Nanobody variants against an LSM domain-containing protein from Dyadobacter

The target was an LSM domain-containing protein from Dyadobacter, taken as the following sequence: MSKRLIRISSKDIFASLEKLLKIEINAVLNNGNTHFGKLESFTNESLLIRDPRNHTHLIPLPSLYEIVYDANSK

The starting nanobody, numbered sequentially along the chain like the target, was: EVQLVESGGGLVQAGGSLRLSCAASGFTVSDYHMGWYRQAPGKQRVVVASITKEGNTYYPDSVKGRFTISRDNAKNTVYLQMNSLKPEDTAVYYCAKYDESGNRLTPHWGQGTQVTVSS

In silico complex, binder last:
């Protein structure tokens, strides 16, 4: 099946986190680096994702340029 | 009883350095994600550093390259090394322990330590 990528801009990230729980996302940082993983949890200021190597990334929301995810993924 | 006691704050001139310490008791620091927050007068408390259980560290752009979080598991202590300090870094700094419960990640913090950076 084709991918359907949705991009969430920095200003909308926090409001979107609840619906993205347990979904694999790409966290795109302001410096251009990207972290891929499943959204496990979040605070008001950070998100926690777990990557395929089972490592966690606790990323401050102000560091995020956008979140990208495949709306057709499971 | 879980306790986090921050220390090492003070008055420092711009361009200077400080090292903050967070002595933890009632839990093992390496079993938890940990962090540092700061709160300037009249502002919201914001994260300035985090370290995962695996030891990976993250910083917002405003302090990246100047601040370093670390931990000493033998002393059950978390540190924040702050270099090239600027007046805008003036704030109360809080050590944080993150509790995970289901889909929630909840920071718990200590009493804080004041950092004042003069020009």
């Amino acid at each position: 099946m084709s991918k359907r990528l949705i991009r969430i801009s920095s200003k909308d990230i926090f409001a979107s986190l609840e619906k993205l729980l347990k979904i694999e996302i790409n966290a795109v940082l302001n410096n251009g680096n990207t972290h891929f993983g499943k959204l496990e949890s979040f605070t008001n200021e950070s998100l926690l994702i777990r990557d395929p190597r089972n490592h966690t990334h606790l990323i401050p929301l102000p560091s995020l340029y956008e979140i990208v995810y495949d709306a057709n993924s499971k | 009883e879980v306790q986090l006691v921050e220390s090492g704050g003070g008055l420092v001139q711009a361009g200077g350095s400080l090292r903050l310490s967070c002595a933890a008791s009632g839990f093992t620091v390496s079993d938890y994600h940990m962090g540092w927050y700061r709160q300037a007068p009249g502002k919201q408390r914001v994260v300035v550093a985090s370290i995962t259980k695996e030891g990976n560290t993250y910083y917002p752009d405003s302090v990246k390259g100047r601040f370093t979080i670390s931990r000493d598991n033998a002393k059950n202590t978390v540190y924040l090394q702050m270099n090239s300090l600027k007046p805008e870094d003036t704030a109360v700094y809080y050590c944080a322990k993150y509790d995970e419960s289901g889909n929630r990640l909840t920071p718990h913090w200590g009493q804080g330590t004041q950092v004042t950076v003069s020009s």

All structures and effects on binding described here were computed, and none was measured.

In round 1, nanobody Thr52 in CDR2 was mutated to Ala and Pro107 in CDR3 to Thr. The variant came out far behind the starting design in the prediction. Thr52 had only grazed target Thr56 and Leu58, and Pro107 had lain at the edge of target Thr43. The variant could not be placed reliably on the target, and such light contacts did not explain so large a loss.

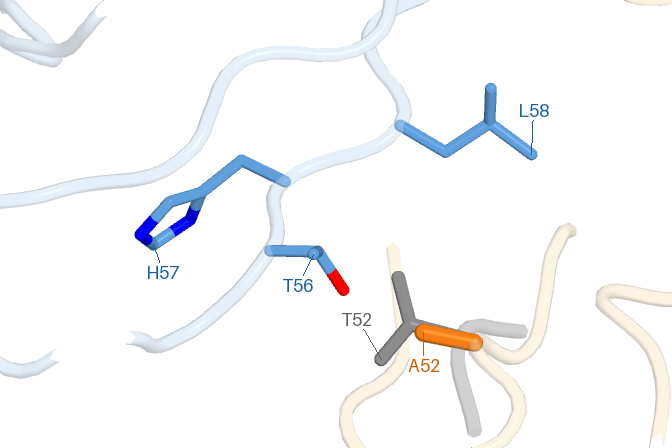
Thr52 to Ala near target Thr56, His57 and Leu58, with the old side chain in gray, the new one in orange and target residues in blue. Throughout, dashed lines are the polar contacts of just the one model drawn; the text counts only contacts that most of the models share.

Round 2 changed Lys53 to Tyr in CDR2 and Asn103 to Gly in CDR3, and the pair was expected to enhance affinity. Lys53 had made no lasting contact, whereas Tyr53 hydrogen-bonded to target Arg50, plausibly a better neighbour for a neutral hydroxyl than for another positive charge. Asn103 had rested against target Leu21, while Gly103 formed a main-chain hydrogen bond with the backbone of target Phe42. Elsewhere, nanobody Thr52 gained packing against target His57, and nanobody Glu54 and Glu100 gained hydrogen bonds to the target's Thr56 backbone and Ser41, respectively. Neither mutation was tested alone, and both were carried forward in the new parent, the best design so far.

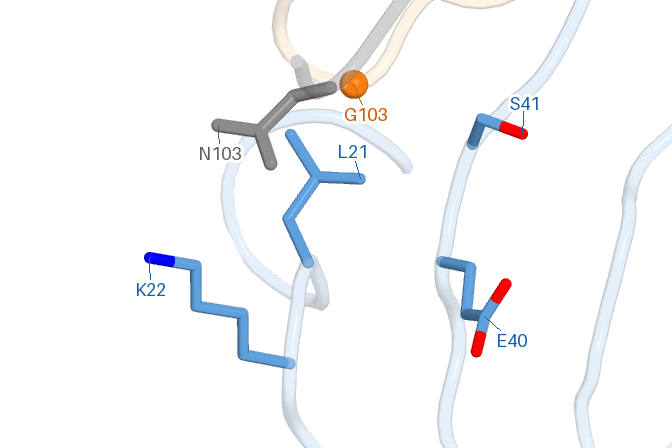
Asn103 to Gly, with target Leu21, Lys22, Glu40 and Ser41.

With Thr52 to Val and Tyr59 to Phe, both in CDR2, the modelled interaction got weaker in round 3. Thr52 had fitted against target Thr56, His57 and Leu58, but valine, similar in shape and lacking the hydroxyl, met only Leu58. The backbone of Tyr59 had hydrogen-bonded to target Ser63, whereas Phe59 merely brushed that residue and target Pro60. Since the bond had not involved the tyrosine hydroxyl, its loss suggested a shift of CDR2. Consistent with this, nanobody Glu54, Asn56 and Tyr58 lost contacts with target His55, Thr56 and Ile59, respectively.

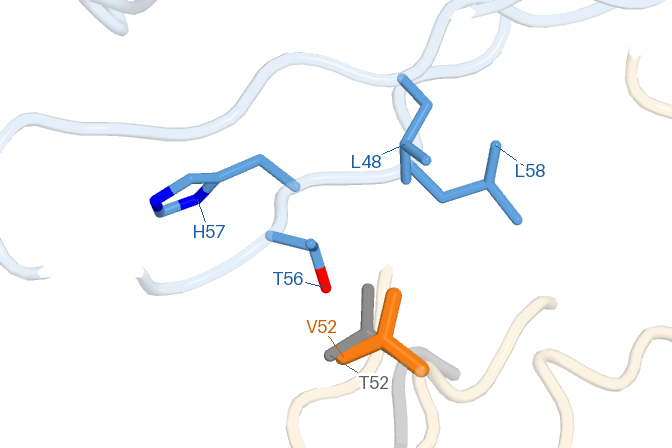
Thr52 to Val, with target Leu48, Thr56, His57 and Leu58.

Round 4 combined Ser50 to Phe in CDR2 with Arg104 to Gly in CDR3, giving what was expected to be a much weaker binder. In the parent, Ser50 sat against target Leu58 and hydrogen-bonded to its backbone, while Arg104 formed a salt bridge with target Glu18 and lay against target Phe42. No dependable model of the new complex emerged. A phenyl ring cannot make serine's hydrogen bond and may have been too large for the site, and glycine offers neither the charge nor the reach of arginine.

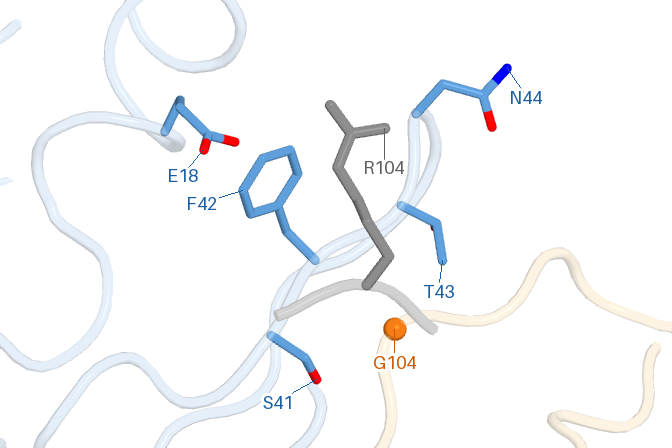
Arg104 to Gly, with target Glu18, Phe42 and neighbouring residues.

The CDR3 mutations of round 5, Glu100 to Leu and Leu105 to Asn, were expected to reduce affinity sharply. Glu100 had been close to the like charge of target Glu40, but it had also hydrogen-bonded to target Ser41. Leu105 had paired its backbone with that of target Phe42 and laid its side chain on target Thr43 and Leu48. The variant's binding mode was uncertain. Any relief of charge repulsion was presumably outweighed by removing the hydrogen-bonding group at 100, by putting a polar amide in a packing position at 105, or by both.

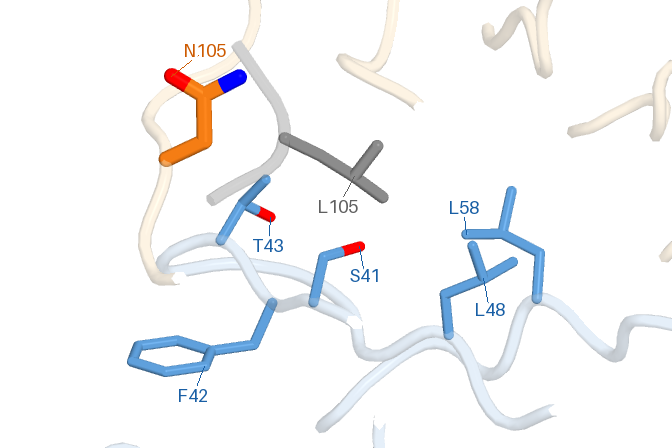
Leu105 to Asn, with target Phe42, Thr43, Leu48 and Leu58.

In round 6, Tyr58 to Asp in CDR2 was paired with Arg104 to Gly, and the variant fell far behind the parent in the prediction. The Tyr58 ring had covered the target stretch from His57 to Pro60, with a hydrogen bond to His57. A short, charged aspartate seemed a poor substitute on that largely nonpolar surface, although no trustworthy complex was available to show it. The arginine that bridged to target Glu18 was also gone, so the loss could not be assigned to either mutation.

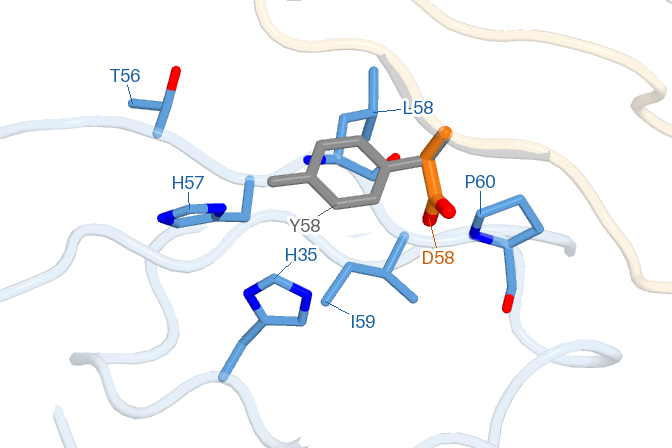
Tyr58 to Asp, laid onto the parent's pose, with target His35 and Thr56 through Pro60.

Round 7 introduced Thr52 to Met and Pro107 to Leu. The modelled interaction became much weaker, and the nanobody had no well-defined position on the target. In the parent, Thr52 lay close against target Thr56, His57 and Leu58, where a long methionine might have lacked room. Pro107 had no persistent target contact, but replacing a proline could have loosened CDR3 and acted indirectly.

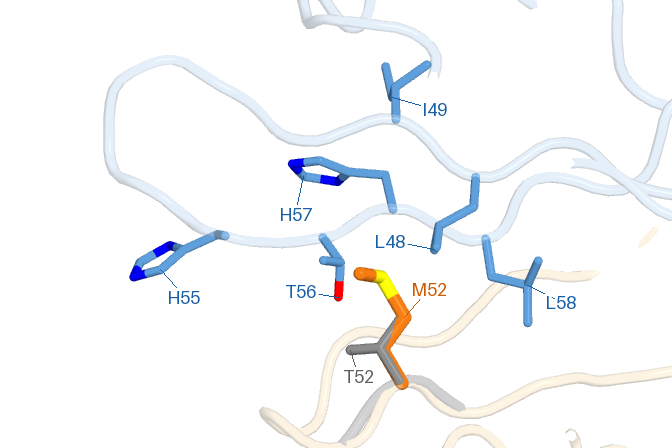
Thr52 to Met, laid onto the parent's pose, with target Leu48 and His55 through Leu58.

Round 8 altered adjacent CDR3 residues, Arg104 to Trp and Leu105 to Asn, and the result was expected to be a far weaker binder. Its contacts could not be assigned with confidence. Tryptophan might in principle lie against target Phe42 as the arginine had, but it cannot form a salt bridge with target Glu18. As in round 5, asparagine also took away the hydrophobic side chain that had met target Thr43 and Leu48.

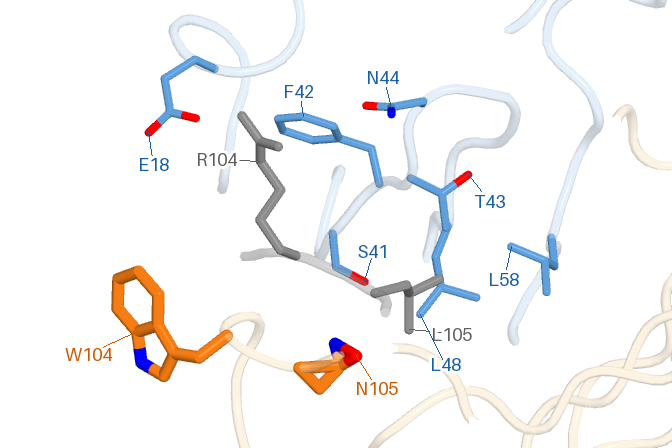
Arg104 to Trp and Leu105 to Asn, laid onto the parent's pose, with target Glu18, Phe42, Thr43 and Leu48.

Tyr53 to Lys and Asn56 to Asp, the CDR2 mutations of round 9, were expected to reduce affinity. The hydrogen bond from Tyr53 to target Arg50 gave way to a lysine near that same arginine, a probable source of repulsion. Nanobody Asn56 had hydrogen-bonded to the backbone of target Thr56, whereas Asp56 hardly reached that residue, perhaps because a carboxylate cannot donate a hydrogen bond as an amide can. Either change could have contributed.

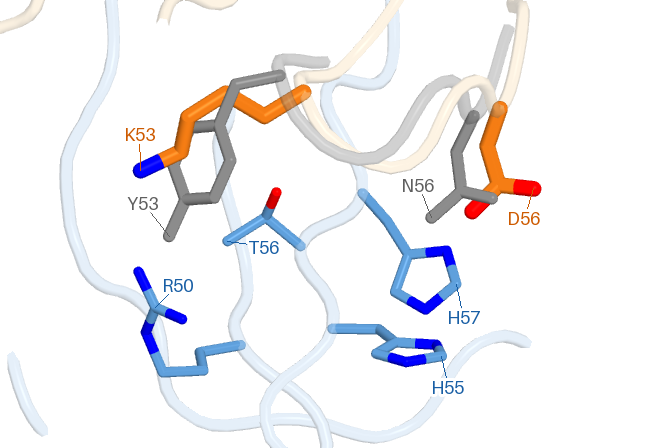
Asn56 to Asp and Tyr53 to Lys, with target Arg50, His55, Thr56 and His57.

Round 10 changed Tyr58 to Phe and Leu105 to Phe, and the prediction put the variant far behind the parent. No convincing bound arrangement was found. The first mutation kept the ring but removed the hydroxyl available for bonding to target His57. The second kept a hydrophobic side chain at the position facing target Thr43 and Leu48, but made it larger and flatter, which may have spoiled the fit.

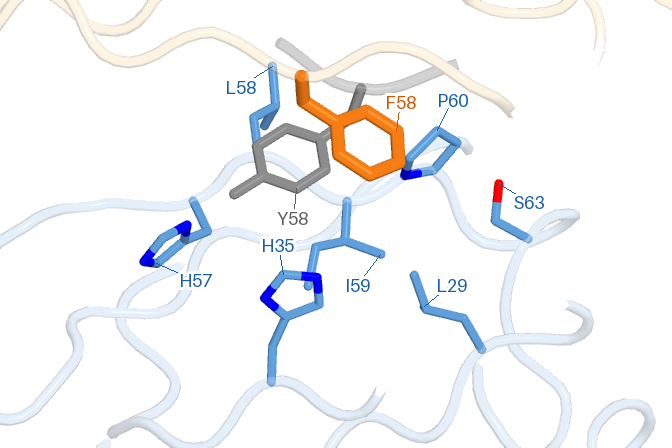
Tyr58 to Phe, with target His35, His57, Ile59 and Pro60.

After Ser50 to Gly and Arg104 to Tyr in round 11, the modelled interaction was again much weaker, with no reliable geometry to inspect. Glycine removed the small polar side chain that had met target Leu58 and its backbone, and tyrosine removed the charge that had paired with target Glu18. The result resembled the earlier replacements of Arg104, although a second mutation had accompanied each of them.

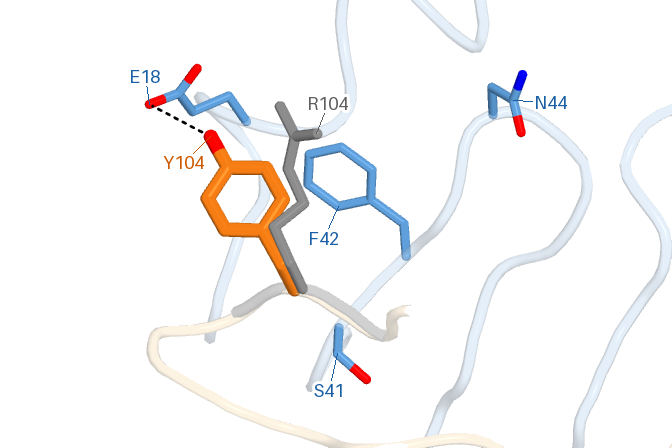
Arg104 to Tyr, with target Glu18, Ser41, Phe42 and Asn44.

In round 12, Tyr58 to Phe was combined with Tyr98 to Phe in CDR3, and the variant was expected to be a weaker binder. Phe58 lost the contacts with target His57 and Leu58, including the hydrogen bond, and lay instead among target Leu29, Ile59, Pro60 and Ser63. Phe98 stayed on target Leu58 but left target Thr43. Nanobody Ser50 also lost its hold on target Leu58, as did Leu105 on target Leu48. Evidently, new contacts from nanobody Glu54, Asp61 and Leu105 to target Arg50, Asn31 and Phe42, respectively, did not compensate. The setback was milder than in round 10, which shared Phe58, suggesting that phenylalanine was harder to accommodate at 105 than at 98.

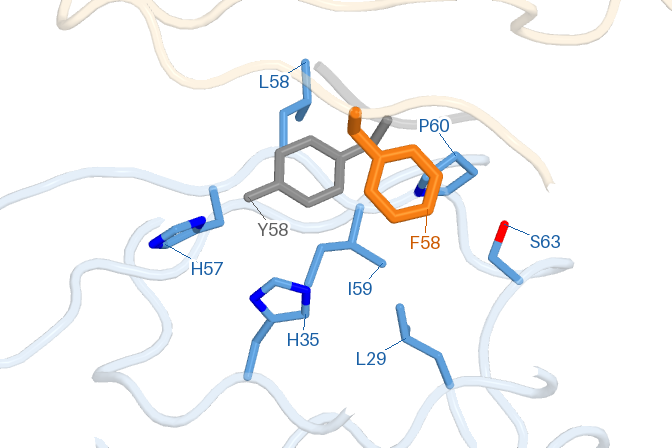
Tyr58 to Phe, with target Leu29, His57, Ile59, Pro60 and Ser63.

Round 13 brought together Thr52 to Gly and Gly103 to Asn, which were expected to reduce affinity greatly. The first deleted the side chain that had fitted against target Thr56, His57 and Leu58, and probably made CDR2 more flexible. The second restored the starting residue where glycine had bonded to the backbone of target Phe42. The complex was too uncertain to show which contacts survived.

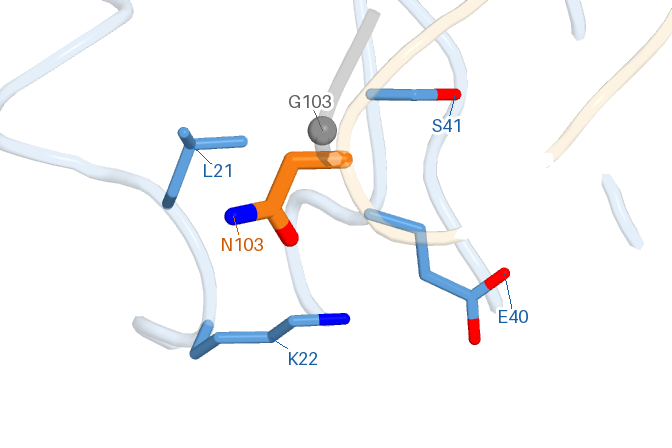
Gly103 to Asn, with target Leu21, Lys22, Glu40 and Ser41.

Round 14 paired Thr52 to Val with Gly103 to Asn, and the variant came out about level with the parent in the prediction, so the parent was kept. Val52 touched only target Leu58, and Asn103 exchanged the backbone bond with target Phe42 for packing against target Leu21. Nanobody Tyr58 lost contact with target Ile59 but took over from Asn56 in bonding to the backbone of target Thr56. This variant differed from that of round 13 only at position 52, so valine was much preferred to glycine there, probably because it preserved some packing. The result also hinted that Tyr59 to Phe had been the costlier mutation in round 3, and that Gly103 was not essential to the gain in round 2.

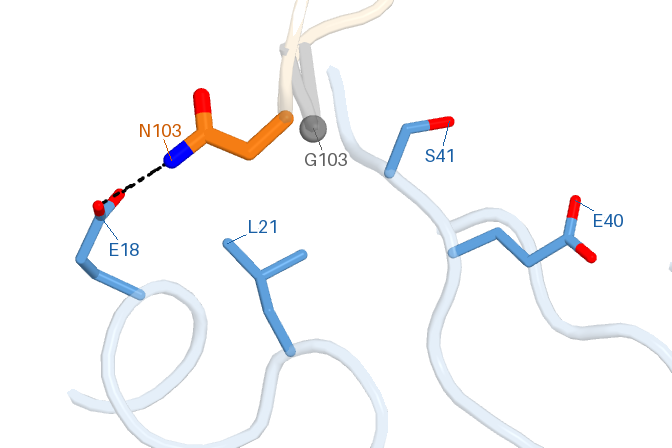
Gly103 to Asn, with target Glu18, Leu21, Glu40 and Ser41.

In round 15, Gly103 to Thr and Arg104 to Pro made the modelled interaction far weaker and left the mode of binding unresolved. In the parent, the backbones of Gly103 and Leu105 both bonded to that of target Phe42, with Arg104 between them reaching to target Glu18. Proline removed that charge, and together with a branched threonine it may have bent the loop away from the shape needed for backbone pairing.

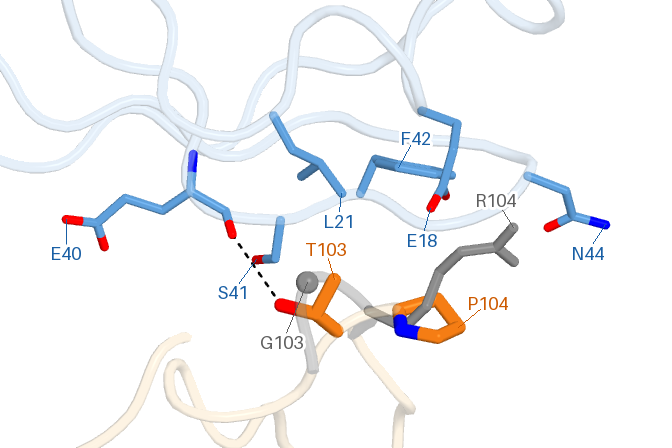
Gly103 to Thr and Arg104 to Pro, with target Glu18, Leu21, Ser41 and Phe42.

Round 16 changed Glu54 to Asp and Tyr58 to His in CDR2, and the pair was expected to enhance affinity substantially. Asp54 kept the glutamate's packing against target His55 and Thr56, and its hydrogen bonds to the latter's side chain and backbone. His58 kept the hydrogen bond to target His57 and the packing from His57 to Ile59, while trading contact with target Pro60 for His35. Nanobody Thr52 gained hydrogen bonds to the side chain and backbone of target Thr56, and framework Tyr37 gained packing against target Glu45. The two smaller residues may have let CDR2 settle closer without giving up polar contacts, although their separate effects were unknown. Both were carried forward.

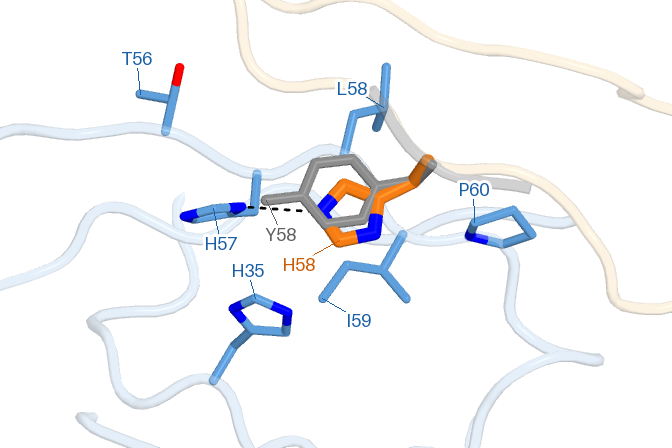
Tyr58 to His, with target His35 and Thr56 through Pro60.

The round 16 variant was the best overall and came out far ahead of the starting design in the prediction, with a confidently modelled interface. It carried Lys53 to Tyr, Glu54 to Asp, Tyr58 to His and Asn103 to Gly.

Its sequence was: EVQLVESGGGLVQAGGSLRLSCAASGFTVSDYHMGWYRQAPGKQRVVVASITYDGNTHYPDSVKGRFTISRDNAKNTVYLQMNSLKPEDTAVYYCAKYDESGGRLTPHWGQGTQVTVSS

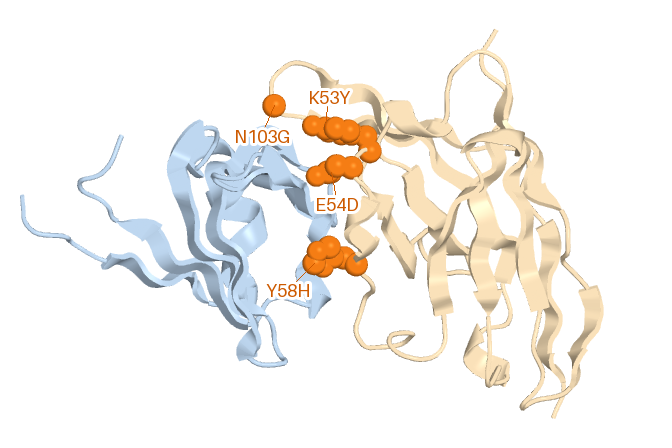
The whole final complex, with the target in pale blue, the nanobody in pale orange and the side chains that differ from the start as orange spheres.

Taken together, the predictions favored a binder that held the target stretch from His55 to Pro60 with CDR2, mainly through compact side chains able both to pack and to hydrogen-bond. These were serine at 50, threonine at 52, aspartate at 54, asparagine at 56 and histidine at 58, with a neutral tyrosine at 53 facing target Arg50 and the Tyr59 backbone meeting target Ser63. CDR3 supplied a second anchor by pairing its backbone with target Phe42. There the favored design had a positive charge at 104 for target Glu18, a leucine at 105 for target Thr43 and Leu48, and a tyrosine at 98 across target Thr43 and Leu58. Nanobody His33, Tyr37, Val47, Pro60 and Asp61 added further contacts but were never varied.

The predictions disfavored variants with glycine or a bulky ring at 50, with glycine, alanine or methionine at 52, or with lysine at 53 beside target Arg50. Variants with aspartate at 56 or 58, phenylalanine at 58, 59 or 98, an uncharged residue at 104, or asparagine or phenylalanine at 105 also fell behind. Because mutations were made in pairs, most of these preferences remained inferences about the individual positions.